# Substitutions in a minibinder against shikimate kinase

The target was shikimate kinase from Actinomycetota.

Target sequence: MLTKIVLIGPPGAGKSSVGRALSKELSMPFIDSDSEVEKIAGKKISEIFVDDGEQIFRKMEVDVVSKLLTDFSGVIALGGGAPITVETQHKLESCDFPIVFIDVSISQAANRVGFNKDRPLLLINPRQQWLNLMNDRRPIYERLATEIVSSDNKKPAEVAKIISEKLKSKL

Starting binder sequence: MSEVEKEVEEIKKIFSKYGASDKVLELSYKEFLEFLEENKNNPSITDDEKIATFLIIFKKYLGDPDLFFKLLSKL

Predicted structure:
């Protein structure tokens, strides 16, 4: 019986939108780990970074994700950096529930993030910054994933249906 | 208020709406104003380059690359 599904992937993949659609498709509750960190901290993640630093944020994130992996039954969208933290990787490697990497091509991510629109944006080279981030993270996402699903050229409901079908076919 | 400052103010409004804390935005803007003052007599820096400099400063204070890409997508 399917009780928990974890969604991982880079910015631009649509994890929360797909997660909400999958929640409806499977009649399961939905939670976003970044939202939960903010709820427990009582402030935005960007404020945590400025006030307390990245190390404290990652500690809070690990604690929140660990609790969700243990106690929450439903669809969990993880923040893009959450699976990169070694303690979280170990937890994900030891679990039995599906981990779905929602993949996206650079061209689709560029369109969704708007890299191609404004001249000042082009000067900071966001396409290359996204590629650098993804090059660092892709091996980890691929190793952790039990399923990989592309979001390219698909609406969130279409991606959710593909995920649902893949999970049902695997018993 | 200059056209650059007007455009940065609009960017700040959008970023605030979508998850950037006021603290990050104020730290970023303070350093940006220092950059403008230090370069007030430098005609080779374009308005687009000034706005891009604000985005670079903001990325530094934000720290979170995932949120950074989310915020860029709203511009």

Each reported effect rests on a computer's assessment of a predicted interface, so neither structures nor outcomes were measured.

## 1. D48V and A52R

In binder helix 3, D48 touched target R119 and P120, forming a salt bridge with the arginine, and A52 lay against target L123. The modelled interaction got much weaker, and the starting design remained the parent sequence. No reliable pose emerged. A long, charged arginine may have fitted poorly beside the leucine, although D48V could also have contributed.

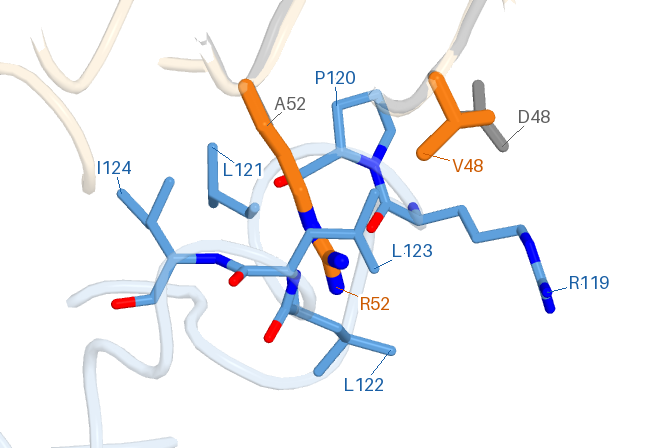
D48V and A52R overlaid on the earlier pose near target R119, P120 and L123, with old side chains gray, new ones orange and target residues blue. Only one of the repeated predictions is pictured each time, with dashes for its possible hydrogen bonds; some don't hold up in repeat predictions, and the text doesn't count them.

## 2. A20L and F69Y

Binder loop residue A20 only grazed target K44 and S46, while F69, in helix 4, sat among target P11, V113, F115, Q129, W130 and L133. The pair was predicted to be strongly deleterious and was dropped. The binder could not be placed with confidence, perhaps because tyrosine brought a hydroxyl into a largely hydrophobic pocket.

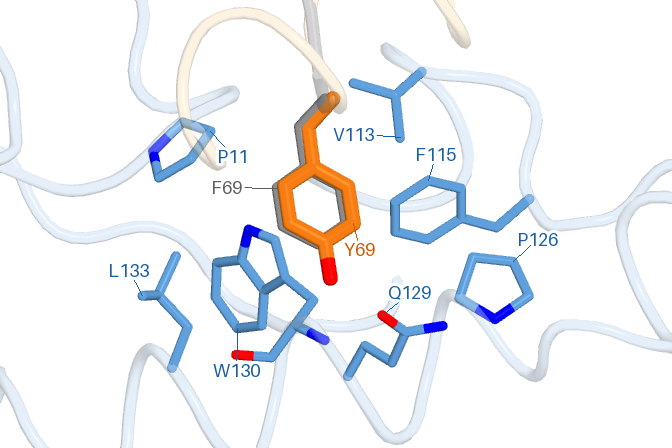
F69Y among target P11, V113, F115, Q129, W130 and L133.

## 3. E7R and D64N

E7, in binder helix 1, had no lasting target contact, and binder loop residue D64 rested on target F49. The modelled interaction got stronger, making this variant the parent sequence. R7 formed a salt bridge with target D118, and N64 stayed on F49. Both the new charge pair and a neutral amide beside the aromatic ring plausibly helped. Elsewhere, binder L75 reached target L121.

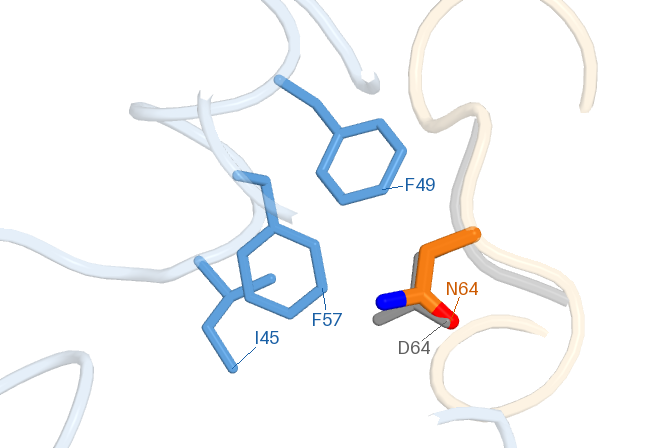
D64N beside target I45, F49 and F57.

## 4. K23R and L75V

K23, in binder helix 2, lay against target V50 and D51 and paired with the latter's charge. The binder's terminal L75 touched target L121. These substitutions were predicted to be strongly deleterious and were not kept. R23 retained the salt bridge and the V50 contact, losing only the packing against D51, and V75 still touched L121. Such small differences did not explain the large drop.

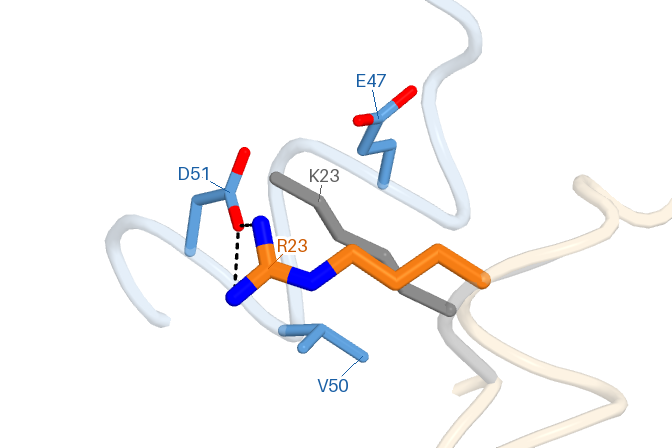
K23R near target E47, V50 and D51.

## 5. L27M and L72Y

Binder L27, in helix 2, contacted target V50, and L72, in helix 4, contacted target L121 and I124. The modelled interaction weakened sharply, so the parent sequence stood. The variant had no dependable pose. Tyrosine may have been too bulky or polar for the leucine's site, but its effect could not be separated from that of L27M.

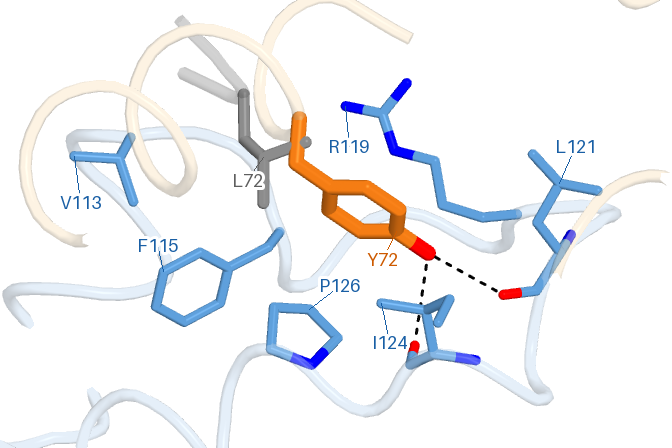
L72Y near target V113, L121 and I124.

## 6. L67G and F69Y

In binder helix 4, L67 touched target S46, and F69 occupied the pocket around target P11, F115 and W130. The prediction was strongly deleterious, and both were discarded. The model gave no trustworthy placement. Glycine could have destabilized the helix, while a second loss involving F69Y added to the suspicion that the pocket disfavored a hydroxyl.

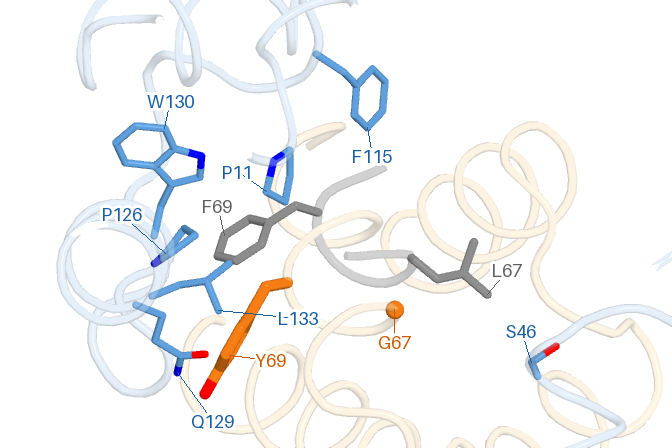
F69Y and L67G with target P11, S46, F115 and W130.

## 7. S16K and L72V

S16, in binder helix 1, made a backbone hydrogen bond to target K44, and binder L72 touched target L121 and I124. The modelled interaction got weaker, leaving the parent sequence unchanged. K16 held no stable contact, and V72 reached L121 but not I124. Valine was probably too short to span both, and the added lysine may have been repelled by K44.

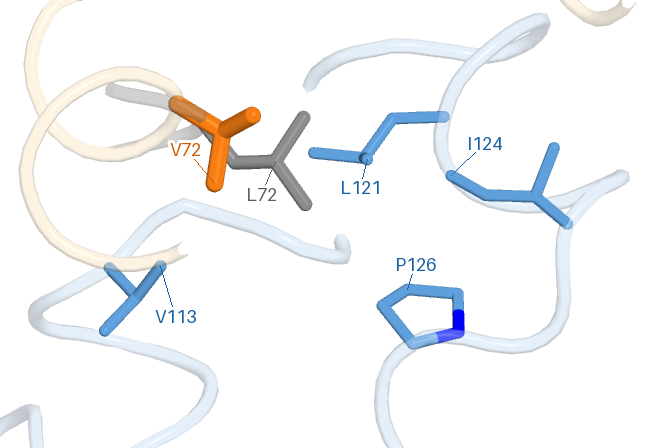
L72V near target V113, L121, I124 and P126.

## 8. K23Q, F69M and L72V

Binder K23 supplied the salt bridge to target D51, F69 filled the pocket by target F115 and W130, and L72 met target L121 and I124. Together the substitutions were predicted to be strongly deleterious, and none was retained. The pose was too uncertain to interpret. Removing a charge, an aromatic ring and some aliphatic bulk may have loosened several anchors at once.

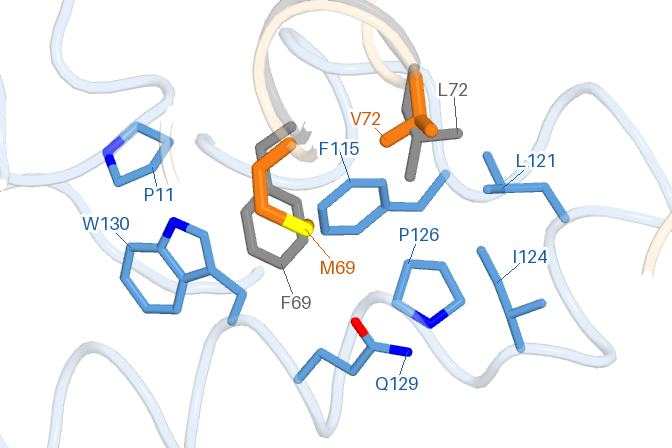
F69M and L72V near target F115, L121, I124 and W130.

## 9. L55F and F68W

Binder L55, in helix 3, and F68, in helix 4, both leaned on target I124. The pair was predicted to be beneficial and entered the parent sequence. F55 covered target P120, L121 and I124, while W68 kept I124 and hydrogen-bonded to target Q129, as binder K59 lost its own bond to that residue. The larger rings probably covered this hydrophobic patch better, with the indole NH offering a donor that phenylalanine lacks.

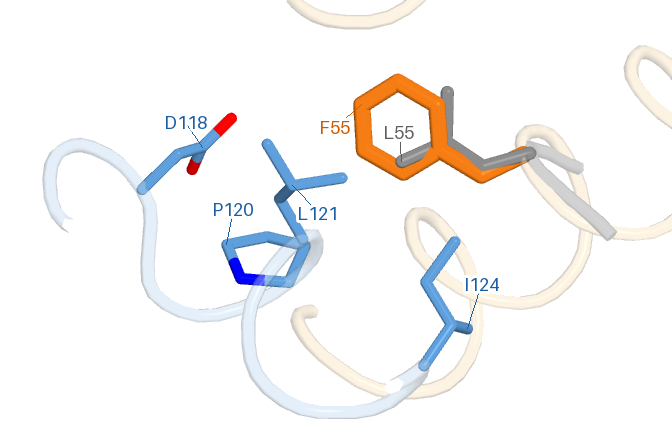
L55F beside target D118, P120, L121 and I124.

## 10. E49P and F55L

In binder helix 3, E49 only brushed target L123, whereas F55 spanned target P120, L121 and I124. The modelled interaction became much weaker, and the variant was set aside. No convincing pose was found. Leucine had been tolerated at 55 earlier, so helix distortion by proline was a likely contributor.

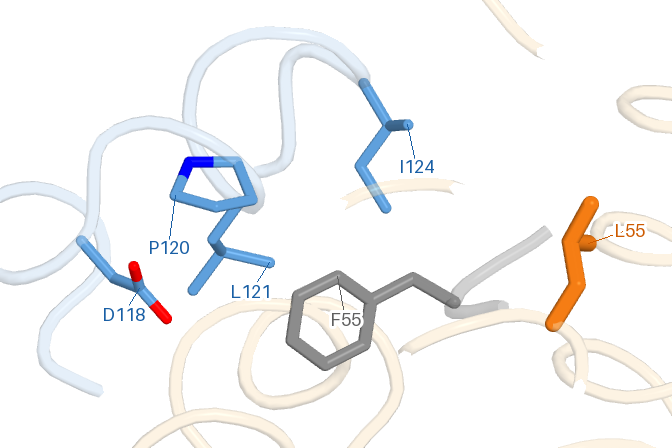
F55L overlaid on the earlier pose near target P120, L121 and I124.

## 11. E49P and W68Y

Binder E49 lay at the edge of target L123, and W68 touched target I124 while hydrogen-bonding to Q129. This combination was predicted to be strongly deleterious and was not carried forward. The binder's position was again unresolved. Proline, shared with the previous step, was the common suspect, so little could be concluded about tyrosine at 68.

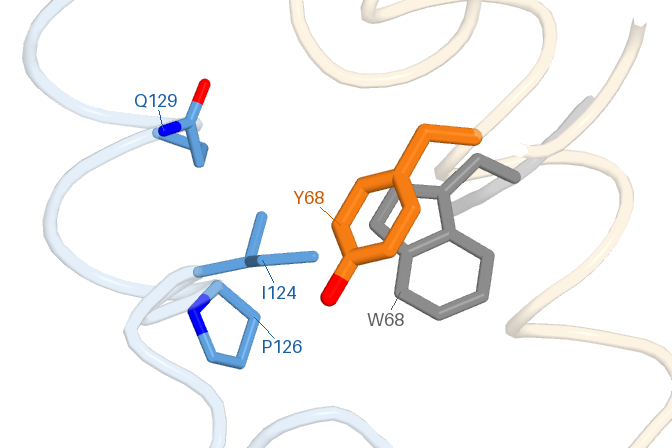
W68Y near target I124, P126 and Q129.

## 12. A20S and D48Q

Binder A20 was only marginally in contact with target K44 and S46, and D48 paired with target R119 and touched P120. The predicted effect was neutral, and the parent sequence was retained. S20 and binder S16 gained backbone hydrogen bonds to K44, while Q48 lay against R119 and P120 without a salt bridge. Either that bridge mattered little or the new bonds offset its loss.

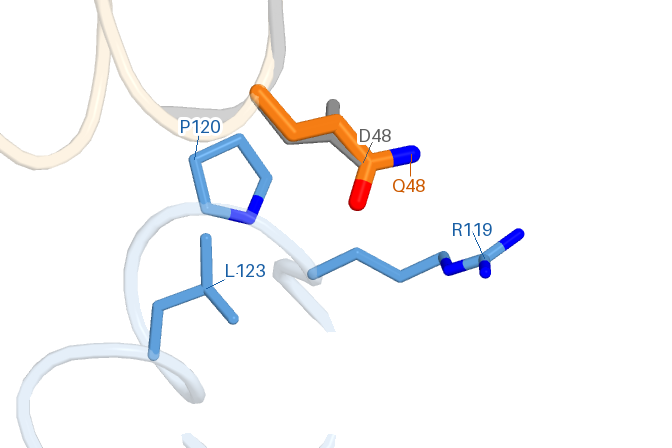
D48Q beside target R119, P120 and L123.

## 13. W68F and F69M

Binder W68 contacted target I124 and Q129, and its neighbor F69 filled the pocket that included target V113 and L133. A much weaker modelled interaction ruled out the pair. F68 kept I124 but lost the Q129 hydrogen bond, and M69 no longer reached V113 or L133. Since earlier parent sequences had accommodated F68, incomplete filling of the pocket by methionine seemed the likelier cause.

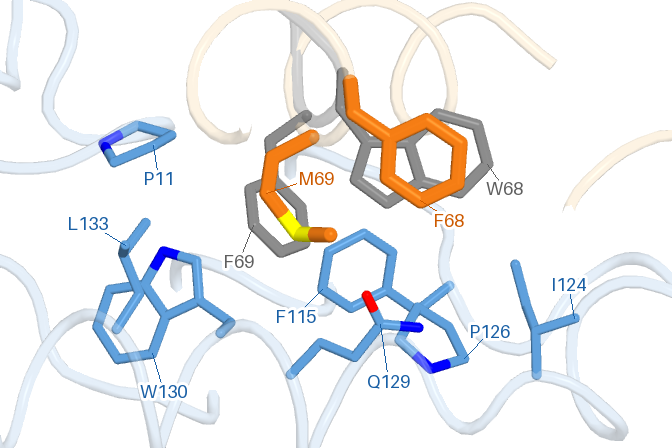
F69M and W68F near target F115, I124, Q129, W130 and L133.

## 14. G19N, I56V and D66G

Binder loop residue G19 made a backbone hydrogen bond to target S46, and I56, in helix 3, touched target I124. D66, in helix 4, contacted target G80, hydrogen-bonded to the G81 backbone and formed a salt bridge with R137. The set was predicted to be strongly deleterious and was rejected. N19 touched target K44 instead, V56 scarcely reached I124, and G66 merely skimmed target P11. Losing the aspartate's polar network probably mattered, although all three positions gave up contacts.

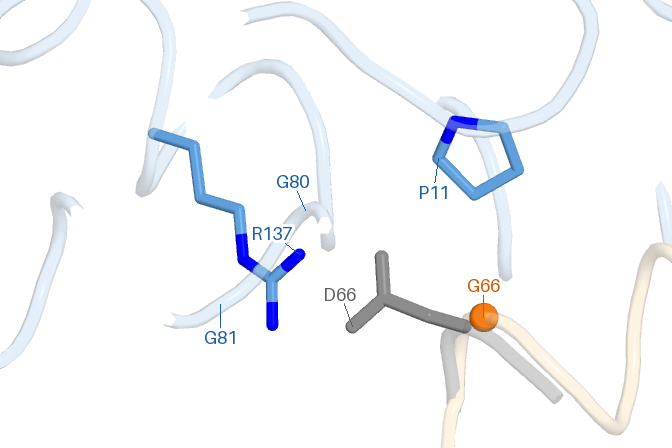
D66G near target P11, G80, G81 and R137.

## 15. V24E and D48E

V24, in binder helix 2, sat against target S46 and V50, and binder D48 paired with target R119. The modelled interaction got far weaker, so neither substitution was kept. Yet E48 preserved the salt bridge, and E24 kept both contacts and added a hydrogen bond to S46. The contacts did not account for the loss, though burying a carboxylate near target V50 and the acidic E47 and D51 may have been costly.

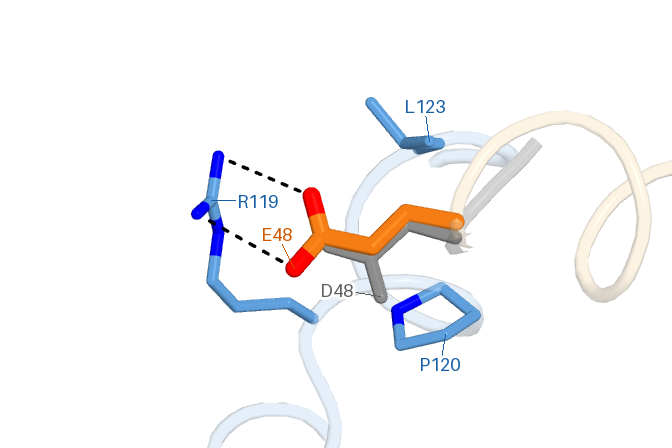
D48E beside target R119, P120 and L123.

## 16. Y29K, E38K and K59Q

Y29 and E38, in binder helix 2, had no persistent target contacts, while K59, in helix 3, rested against target Q129. The three were predicted to be beneficial together and joined the parent sequence. Q59 hydrogen-bonded to Q129, and neither new lysine engaged the target. Pairing of the two amides was a plausible reason, but indirect effects of the lysines could not be excluded.

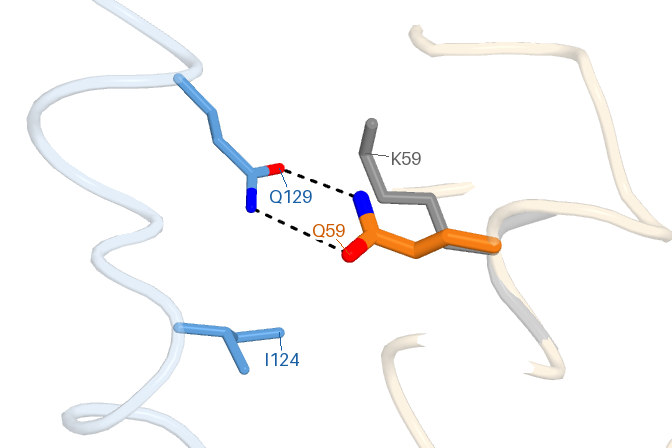
K59Q near target I124 and Q129.

## 17. K12M and D47E

Neither binder K12, in helix 1, nor D47, in helix 3, made regular contact with the target. The modelled interaction was essentially unchanged, and the parent sequence stayed. M12 and E47 also made no lasting contacts, which probably explained the neutral result.

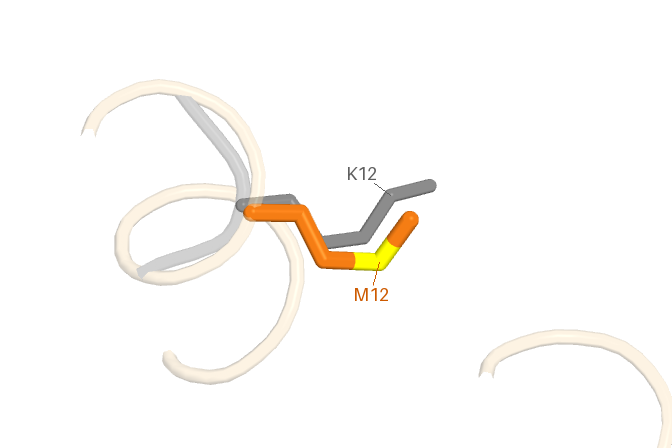
K12M, with no target residue close enough to be drawn.

## The final design and what the target favors

The best design came from step 16 and carried E7R, Y29K, E38K, L55F, K59Q, D64N and F68W. Its predicted interaction was much stronger than that of the starting design, with a confidently modelled interface.

Final binder sequence: MSEVEKRVEEIKKIFSKYGASDKVLELSKKEFLEFLEKNKNNPSITDDEKIATFFIIFQKYLGNPDLWFKLLSKL

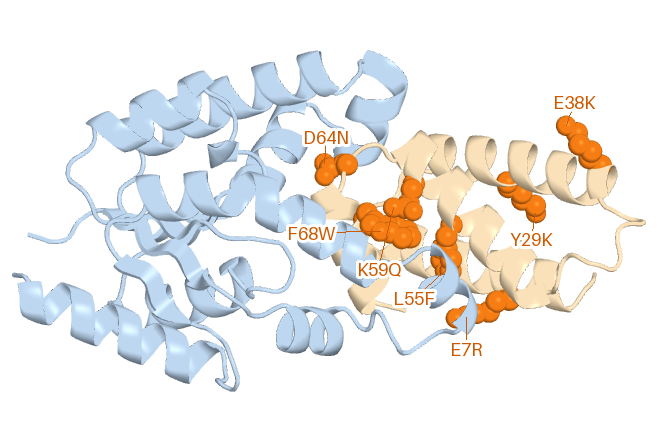
The final complex, with the target pale blue, the binder pale orange and side chains that differ from the start as orange spheres.

The predictions favored a hydrophobic center: binder F69 in the pocket lined by target P11, V113, F115, W130 and L133, and binder F55, I56, W68 and L72 over the target's P120, L121 and I124 patch. Binder W68 and Q59 supplied hydrogen bonds to target Q129.

Around this center, the favored designs matched charges, pairing binder R7 with target D118, K23 with D51 and D66 with R137. Binder position 48 accepted aspartate or, alongside A20S, glutamine next to target R119. Binder V24 offered a small nonpolar side chain to target V50, and N64 a neutral one to target F49.

The predictions disfavored variants with tyrosine or methionine at binder position 69, tyrosine or valine at 72, proline at 49, glycine at 66 or 67, glutamate at 24, or arginine at 52. Every substitution was tested alongside others, so these preferences remained inferences about individual positions.